# Interface edits in a minibinder against an SRPBCC domain protein

The target is a ligand-binding SRPBCC domain-containing protein from the Terrabacteria group.

Target sequence: MPVIQHSQFIHAPIDKCFDLARNVDVHTKTTAKTKEKAVGGVTQGLLEEGDTVTWEATHFAVRQQLTAKVIYMKKPREFVDIMIKGAFHSFTHHHQFSEEQDGTLMTDTFEYKSPFGMIGLIADKLFLEKYMREFIISRAEELKKVAETEK

Starting binder: DIVRLTIDGIKLELPRSKFSEEVIAALKGIANGEDVEENLEKLDEVDDEKQQAAFGRIFSRLPKEEEEEELAELNQ

Predicted starting complex, target first:
Amino acid sequence: MPVIQHSQFIHAPIDKCFDLARNVDVHTKTTAKTKEKAVGGVTQGLLEEGDTVTWEATHFAVRQQLTAKVIYMKKPREFVDIMIKGAFHSFTHHHQFSEEQDGTLMTDTFEYKSPFGMIGLIADKLFLEKYMREFIISRAEELKKVAETEK
Amino acid sequence: DIVRLTIDGIKLELPRSKFSEEVIAALKGIANGEDVEENLEKLDEVDDEKQQAAFGRIFSRLPKEEEEEELAELNQ
Repeated sequence: MPVIQHSQFIHAPIDKCFDLARNVDVHTKTTAKTKEKAVGGVTQGLLEEGDTVTWEATHFAVRQQLTAKVIYMKKPREFVDIMIKGAFHSFTHHHQFSEEQDGTLMTDTFEYKSPFGMIGLIADKLFLEKYMREFIISRAEELKKVAETEK
Repeated sequence: DIVRLTIDGIKLELPRSKFSEEVIAALKGIANGEDVEENLEKLDEVDDEKQQAAFGRIFSRLPKEEEEEELAELNQ
């Protein structure tokens, strides 16, 4: 079961970083490479505990949908979403924020299980873990850019 | 021109032009239950975007997870 963890320092207040991370509109802005858009559930604004969102995105020239649910939220320090429908067997994404002297430390922990047993293990080794790591890091870097340049 | 493998009862069709001989050999070993962990580690060393994209397309077109869950329930 792959676990992807990425931490970054953001020169912005914790409340701003937290709200940007749960903002559906920011999410679509920060995932331009996959052309991700919200097509169901909460399609704009700030996600709250219990909310779902259905994302439609392109991966490997295949348009796919995924529905995530926020199952836990403790403002402004953390929230957790899981996949309730999509191409993974399962995933959990833990978003953590801590106040630092001049900003916010943001940590993303993404844990997933591929479908198909041995074929899933092959996929993880060949491409999927690397692809998901790049996706998580790229999105985090874009969120940092937004947090540090927009008011 | 196509390498056909069966892994966990699922048939994979791999265009030989899209995959290196090293990747094909590792997958054959896994399919035959030969040196599975070593062959998975060899796949982990591959850093070739074209092969990654080719397998990503194959993987993405396999039956949906919902269908796999249904099959798993039948095996219980």

All structures, and all judgments of whether an edit strengthens, weakens or preserves binding, are computed rather than measured.

## Contacts with target Phe116 and the neighboring helix

With leucine 62 to aspartate, the binder is predicted to hold the target far less tightly. Leu62, in binder helix 3, rests against target Phe116, whereas the mutant cannot be placed reliably. A carboxylate is probably a poor partner for that ring. The starting binder remains the parent sequence, the best design so far, on which each mutant is built.

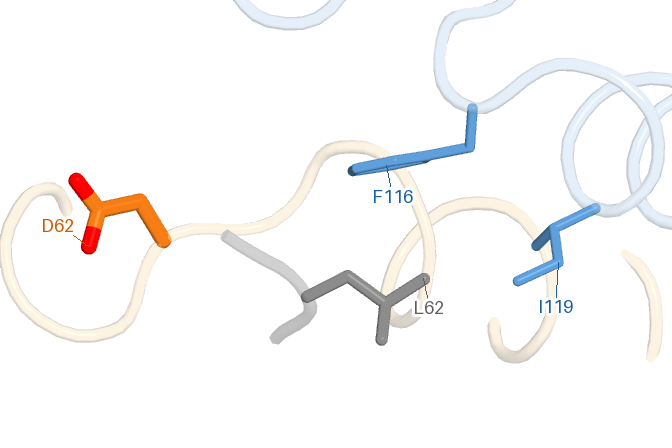
Leucine 62 (gray) to aspartate (orange), overlaid on the parent pose beside target Phe116 and Ile119 (blue). Each close-up shows one of several predicted models, with close polar atoms joined by dashes; the text follows the consensus of the predictions, so the two can differ.

On this prediction, leucine 12 to phenylalanine with glutamate 68 to glutamine would make binding much weaker. Binder residue 12, in strand 2, touches target Ile119 before and after, while residue 68 in helix 3 has no stable contact either way. The contacts do not explain the loss.

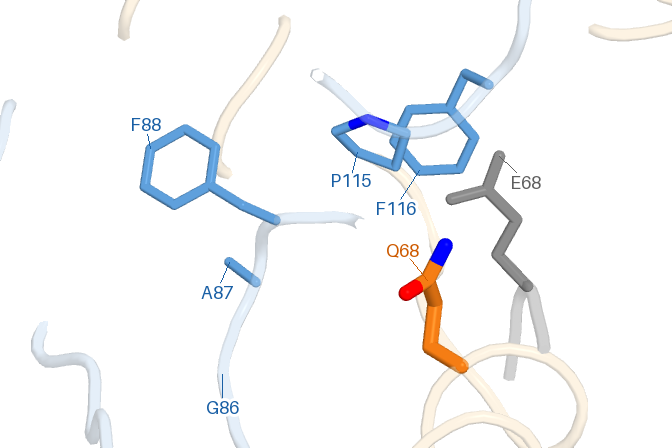
Glutamate 68 to glutamine, overlaid on the mutant pose, with target Ala87, Pro115 and Phe116.

Computed against the parent sequence, leucine 40 to glycine with aspartate 44 to glutamate is strongly negative for binding. In binder helix 2, Leu40 meets target Leu121, Ile122 and Lys125, and Asp44 also meets that lysine. The mutant has no dependable binding mode. Glycine may remove packing and loosen the helix, although neither edit is isolated.

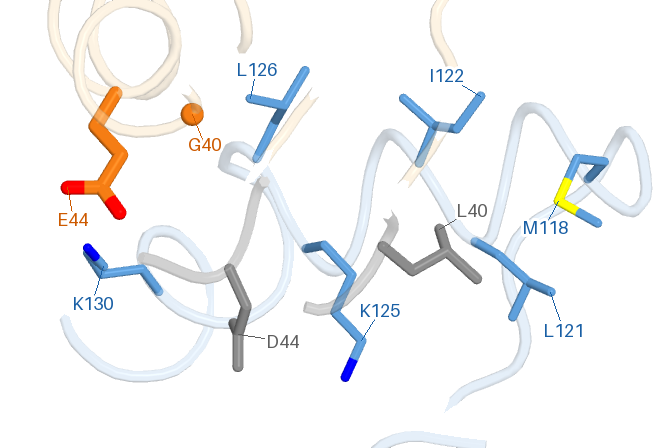
Leucine 40 to glycine and aspartate 44 to glutamate, overlaid on the parent pose, with target Leu121, Ile122 and Lys125.

Leucine 43 to methionine with glutamate 65 to aspartate appears to impair predicted binding severely. Leu43 of binder helix 2 lies against target Ile122 and Leu126, while Glu65 of helix 3 has no consistent partner. The mutant's placement is uncertain. Flexible methionine might fit less well, or aspartate might weaken its helix.

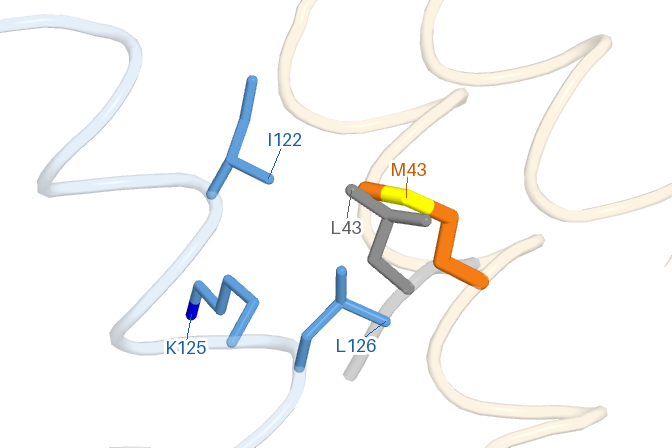
Leucine 43 to methionine, overlaid on the parent pose, with target Ile122, Lys125 and Leu126.

With leucine 12 to lysine, the binder is expected to bind far less tightly. The strand 2 leucine contacts target Ile119, and no convincing complex emerges after the edit. Since the phenylalanine-bearing mutant also fares badly, this site may need a side chain that is both nonpolar and modest in size.

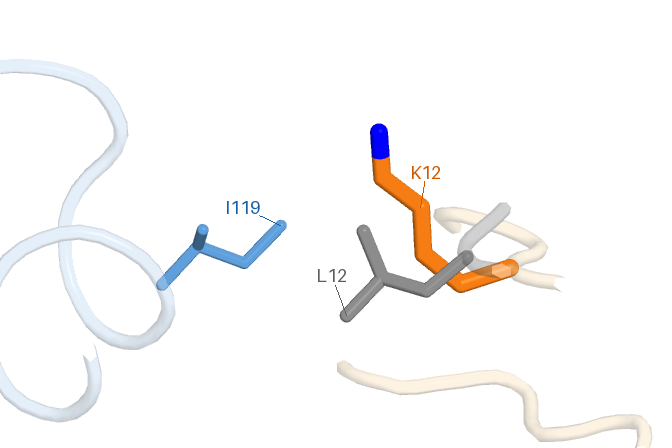
Leucine 12 to lysine, overlaid on the parent pose, with target Ile119.

## Binder helix 3 and the loop around target Phe116

Proline 63 to isoleucine with glutamate 65 to asparagine would, on this prediction, make binding stronger. Binder Pro63 only grazes target Phe116, but Ile63 settles against both that ring and target Ala87. Binder Lys64 also gains contact with target Val62, while residue 65 stays disengaged. Added nonpolar surface and a more regular helix could explain the gain, though the asparagine may contribute too. Both edits enter the parent sequence.

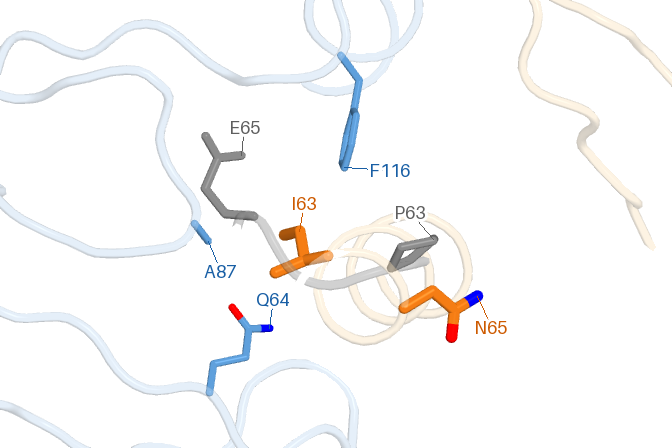
Proline 63 to isoleucine and glutamate 65 to asparagine, overlaid on the mutant pose, with target Gln64, Ala87 and Phe116.

For phenylalanine 59 to glutamine, the computed outcome against the new parent sequence is negative. Phe59 of binder helix 3 sits among target Pro115, Phe116, Ile119, Gly120, Ala123 and Phe127. Glutamine merely brushes this pocket, and binder Lys64 loses target Val62. Despite contacts gained elsewhere, a polar amide seems unable to replace the broad nonpolar ring.

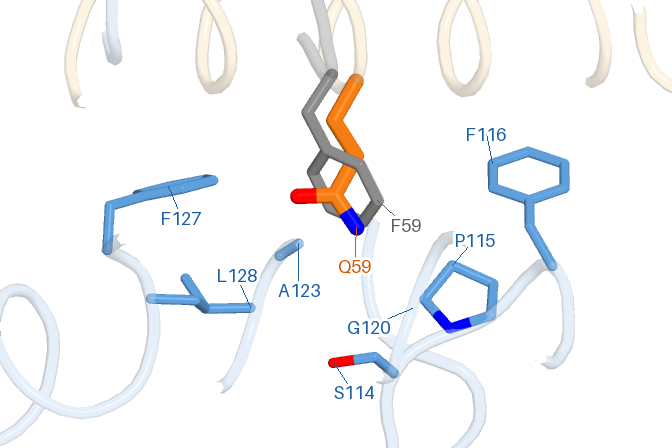
Phenylalanine 59 to glutamine, with target Pro115, Phe116, Gly120, Ala123 and Phe127.

## Binder helices 2 and 3 near target Lys125 and Phe116

Leucine 43 to isoleucine with leucine 62 to phenylalanine appears to impair modelled binding greatly. Binder residue 43 shifts from target Ile122 to Lys125 and Leu126, while residue 62 stays on target Phe116. The parent's salt bridge from Glu41 to target Lys125 disappears, as does its hydrogen bond from Gln52 to the target Leu126 backbone. Isoleucine's branching near the backbone may disturb helix 2, but the bulkier residue 62 could also matter.

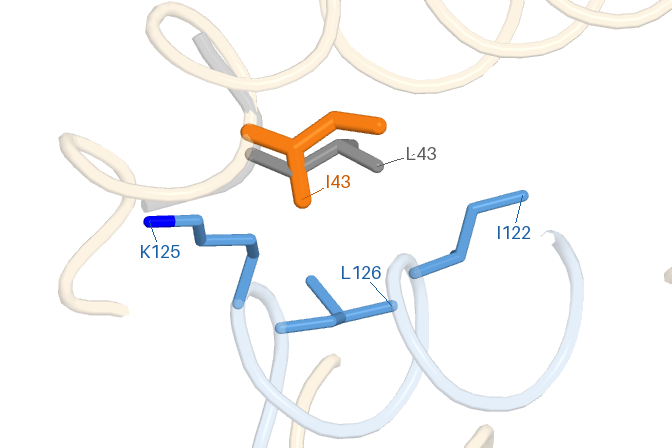
Leucine 43 to isoleucine, with target Ile122, Lys125 and Leu126.

With glutamate 41 to glutamine and aspartate 44 to phenylalanine, the binder is predicted to bind less tightly. In helix 2, Phe44 keeps the contact with target Lys125 and the backbone hydrogen bond to target Lys130. Neutral Gln41, however, gives up the salt bridge to that first lysine, and binder Leu40 leaves target Met118. Removing two negative charges beside these lysines plausibly costs attraction.

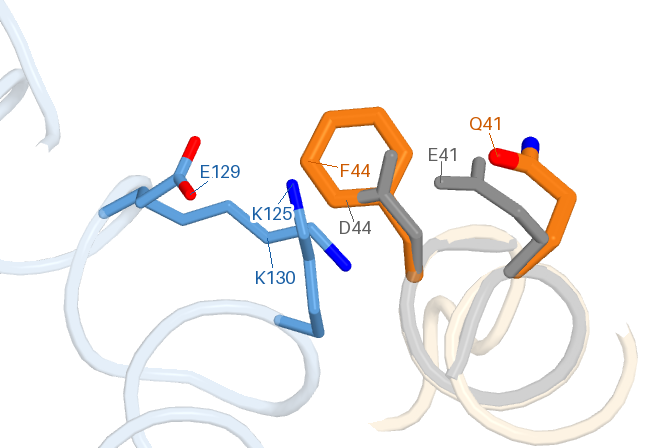
Glutamate 41 to glutamine and aspartate 44 to phenylalanine, with target Lys125, Glu129 and Lys130.

On this prediction, aspartate 44 to glutamine with phenylalanine 55 to leucine would make binding far weaker. Phe55 of binder helix 3 spans target Ile122, Ala123, Leu126 and Phe127, whereas leucine reaches only Leu126. Binder residues 44 and 46 lose their backbone hydrogen bonds to target Lys130, and the Glu41 salt bridge breaks. Reduced packing and lost polar contacts may both contribute.

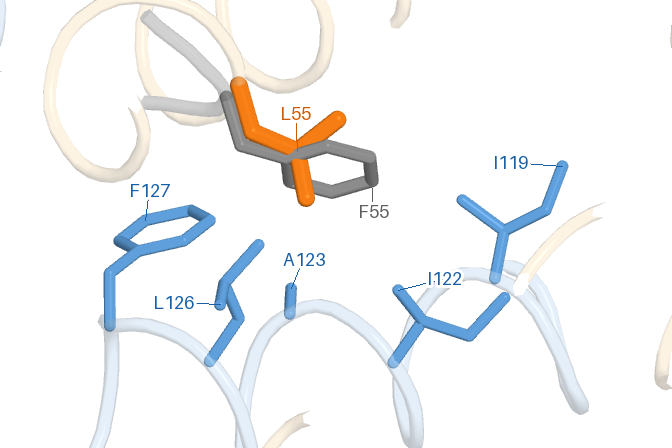
Phenylalanine 55 to leucine, with target Ile122, Ala123, Leu126 and Phe127.

Computed against the parent sequence, glutamate 66 to tyrosine with glutamate 67 to glycine is essentially flat for binding. Late in binder helix 3, residue 66 touches target Phe116 with either side chain, and residue 67 makes no lasting contact. The ring finds no new partner, and the edits are not retained.

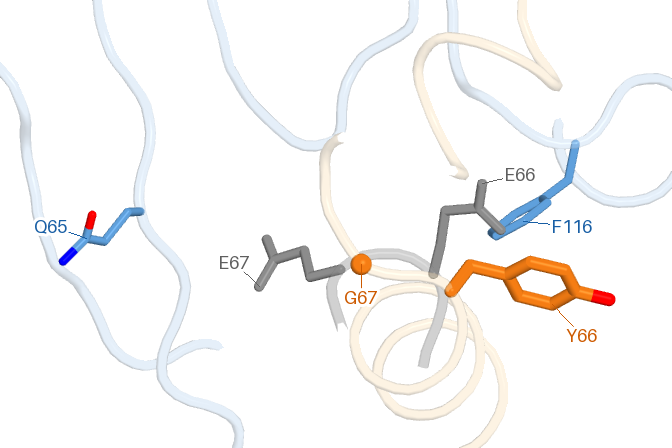
Glutamate 66 to tyrosine and glutamate 67 to glycine, with target Gln65 and Phe116.

Leucine 40 to alanine with leucine 62 to phenylalanine appears to impair computed binding sharply. Binder Leu40 covers target Met118, Leu121, Ile122 and Lys125, but alanine only skims the lysine. Binder Phe62 scarcely reaches target Phe116. As with glycine, a short residue 40 probably leaves nonpolar surface uncovered, yet both mutants carrying Phe62 also do poorly, so the cause is unresolved.

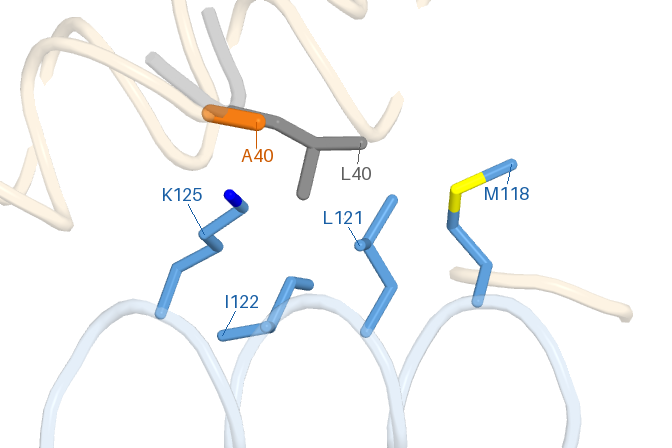
Leucine 40 to alanine, with target Met118, Leu121, Ile122 and Lys125.

## The target Phe60 region and the helical face

With serine 60 to tyrosine, the binder is predicted to bind more tightly. Ser60 of binder helix 3 touches target Val62 and hydrogen-bonds to target Gln64. Tyrosine trades that bond for packing against target His59, Phe60, Val62, Gln64 and Phe127, and binder Ala53 now meets target Phe60. The ring seems to fill space that serine cannot reach. This mutant becomes the parent sequence.

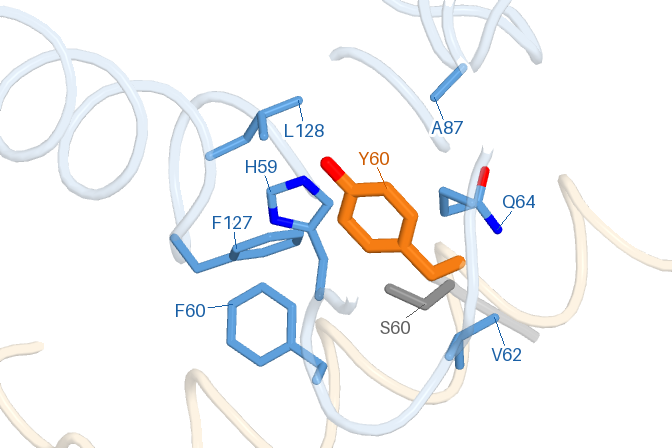
Serine 60 to tyrosine, with target His59, Phe60, Val62, Gln64 and Phe127.

On this prediction, phenylalanine 59 to methionine would make binding much weaker. Of the target pocket around the ring, methionine retains only Pro115 and Ala123. Binder Tyr60 also loses target His59 and Phe60, and binder Ala53 loses the latter. Taken with the glutamine mutant, this suggests that the pocket needs the ring's shape as well as its hydrophobicity.

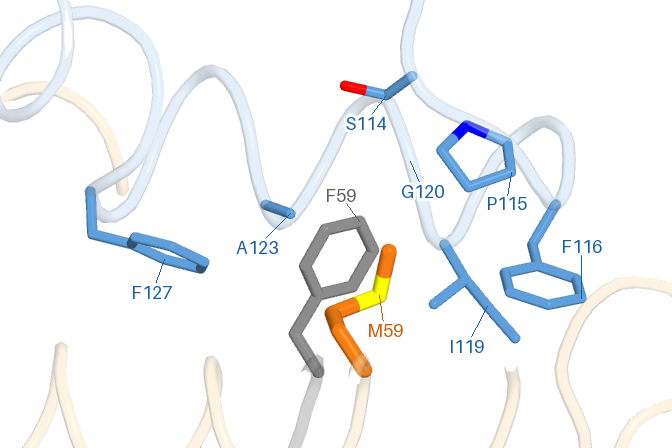
Phenylalanine 59 to methionine, with target Pro115, Phe116, Ile119, Ala123 and Phe127.

For leucine 27 to glutamine, computed binding is about level with the parent sequence. Both side chains reach from binder helix 1 to target Ile122, so glutamine's methylene groups may suffice for this limited contact. The leucine is kept.

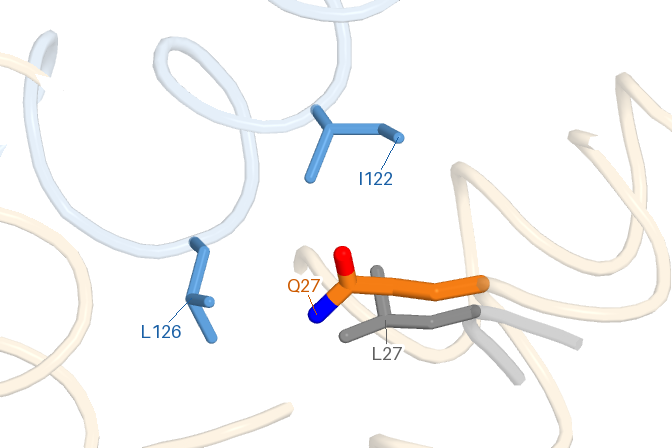
Leucine 27 to glutamine, with target Ile122 and Leu126.

Aspartate 8 to valine with arginine 57 to leucine appears to impair predicted binding severely. Asp8, in a binder loop, hydrogen-bonds to the backbone of target Met118, and Arg57 of helix 3 lies against target Phe60. The mutant yields no trustworthy complex. Valine's side chain cannot form that bond, and leucine lacks arginine's reach, so either edit could be responsible. Neither is adopted.

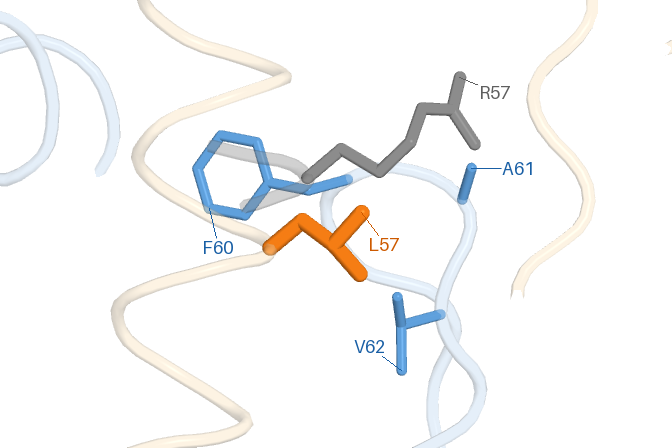
Arginine 57 to leucine, overlaid on the parent pose, with target Phe60, Ala61 and Val62.

## The whole interface

The best design carries proline 63 to isoleucine, glutamate 65 to asparagine and serine 60 to tyrosine. Its predicted binding is far better than that of the starting binder, and its interface is modelled with confidence.

Final binder: DIVRLTIDGIKLELPRSKFSEEVIAALKGIANGEDVEENLEKLDEVDDEKQQAAFGRIFYRLIKNEEEEELAELNQ

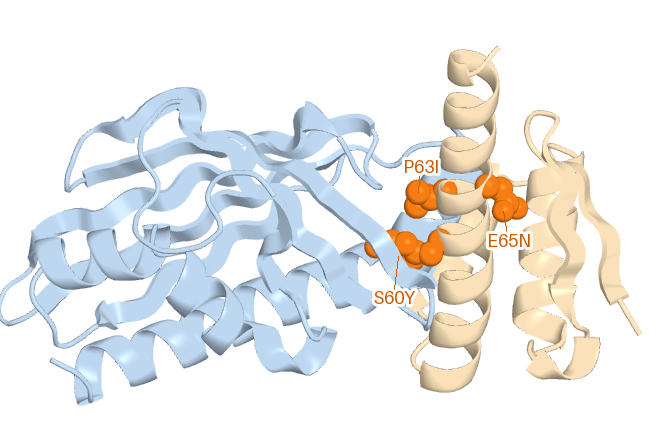
The final complex, with the target pale blue, the binder pale orange and side chains that differ from the start as orange spheres.

The predictions favor a binder that covers the target's largely nonpolar stretch from Pro115 to Phe127. The clearest preferences in the binder are phenylalanine at 59, tyrosine at 60 to reach the target's His59 to Gln64 segment, and leucine rather than a charged residue at 12 and 62.

Paired edits give less certain support for leucines at binder positions 40 and 43, phenylalanine at 55 and isoleucine at 63. They likewise favor acidic residues at 41 and 44 facing target Lys125 and Lys130, and keeping binder Asp8 and Arg57. Binder positions 27, 66 and 67 tolerate the edits tried.

The predictions argue against shrinking, reshaping or charging the central nonpolar side chains, even through edits that look conservative. They favor extra bulk where it reaches additional target surface.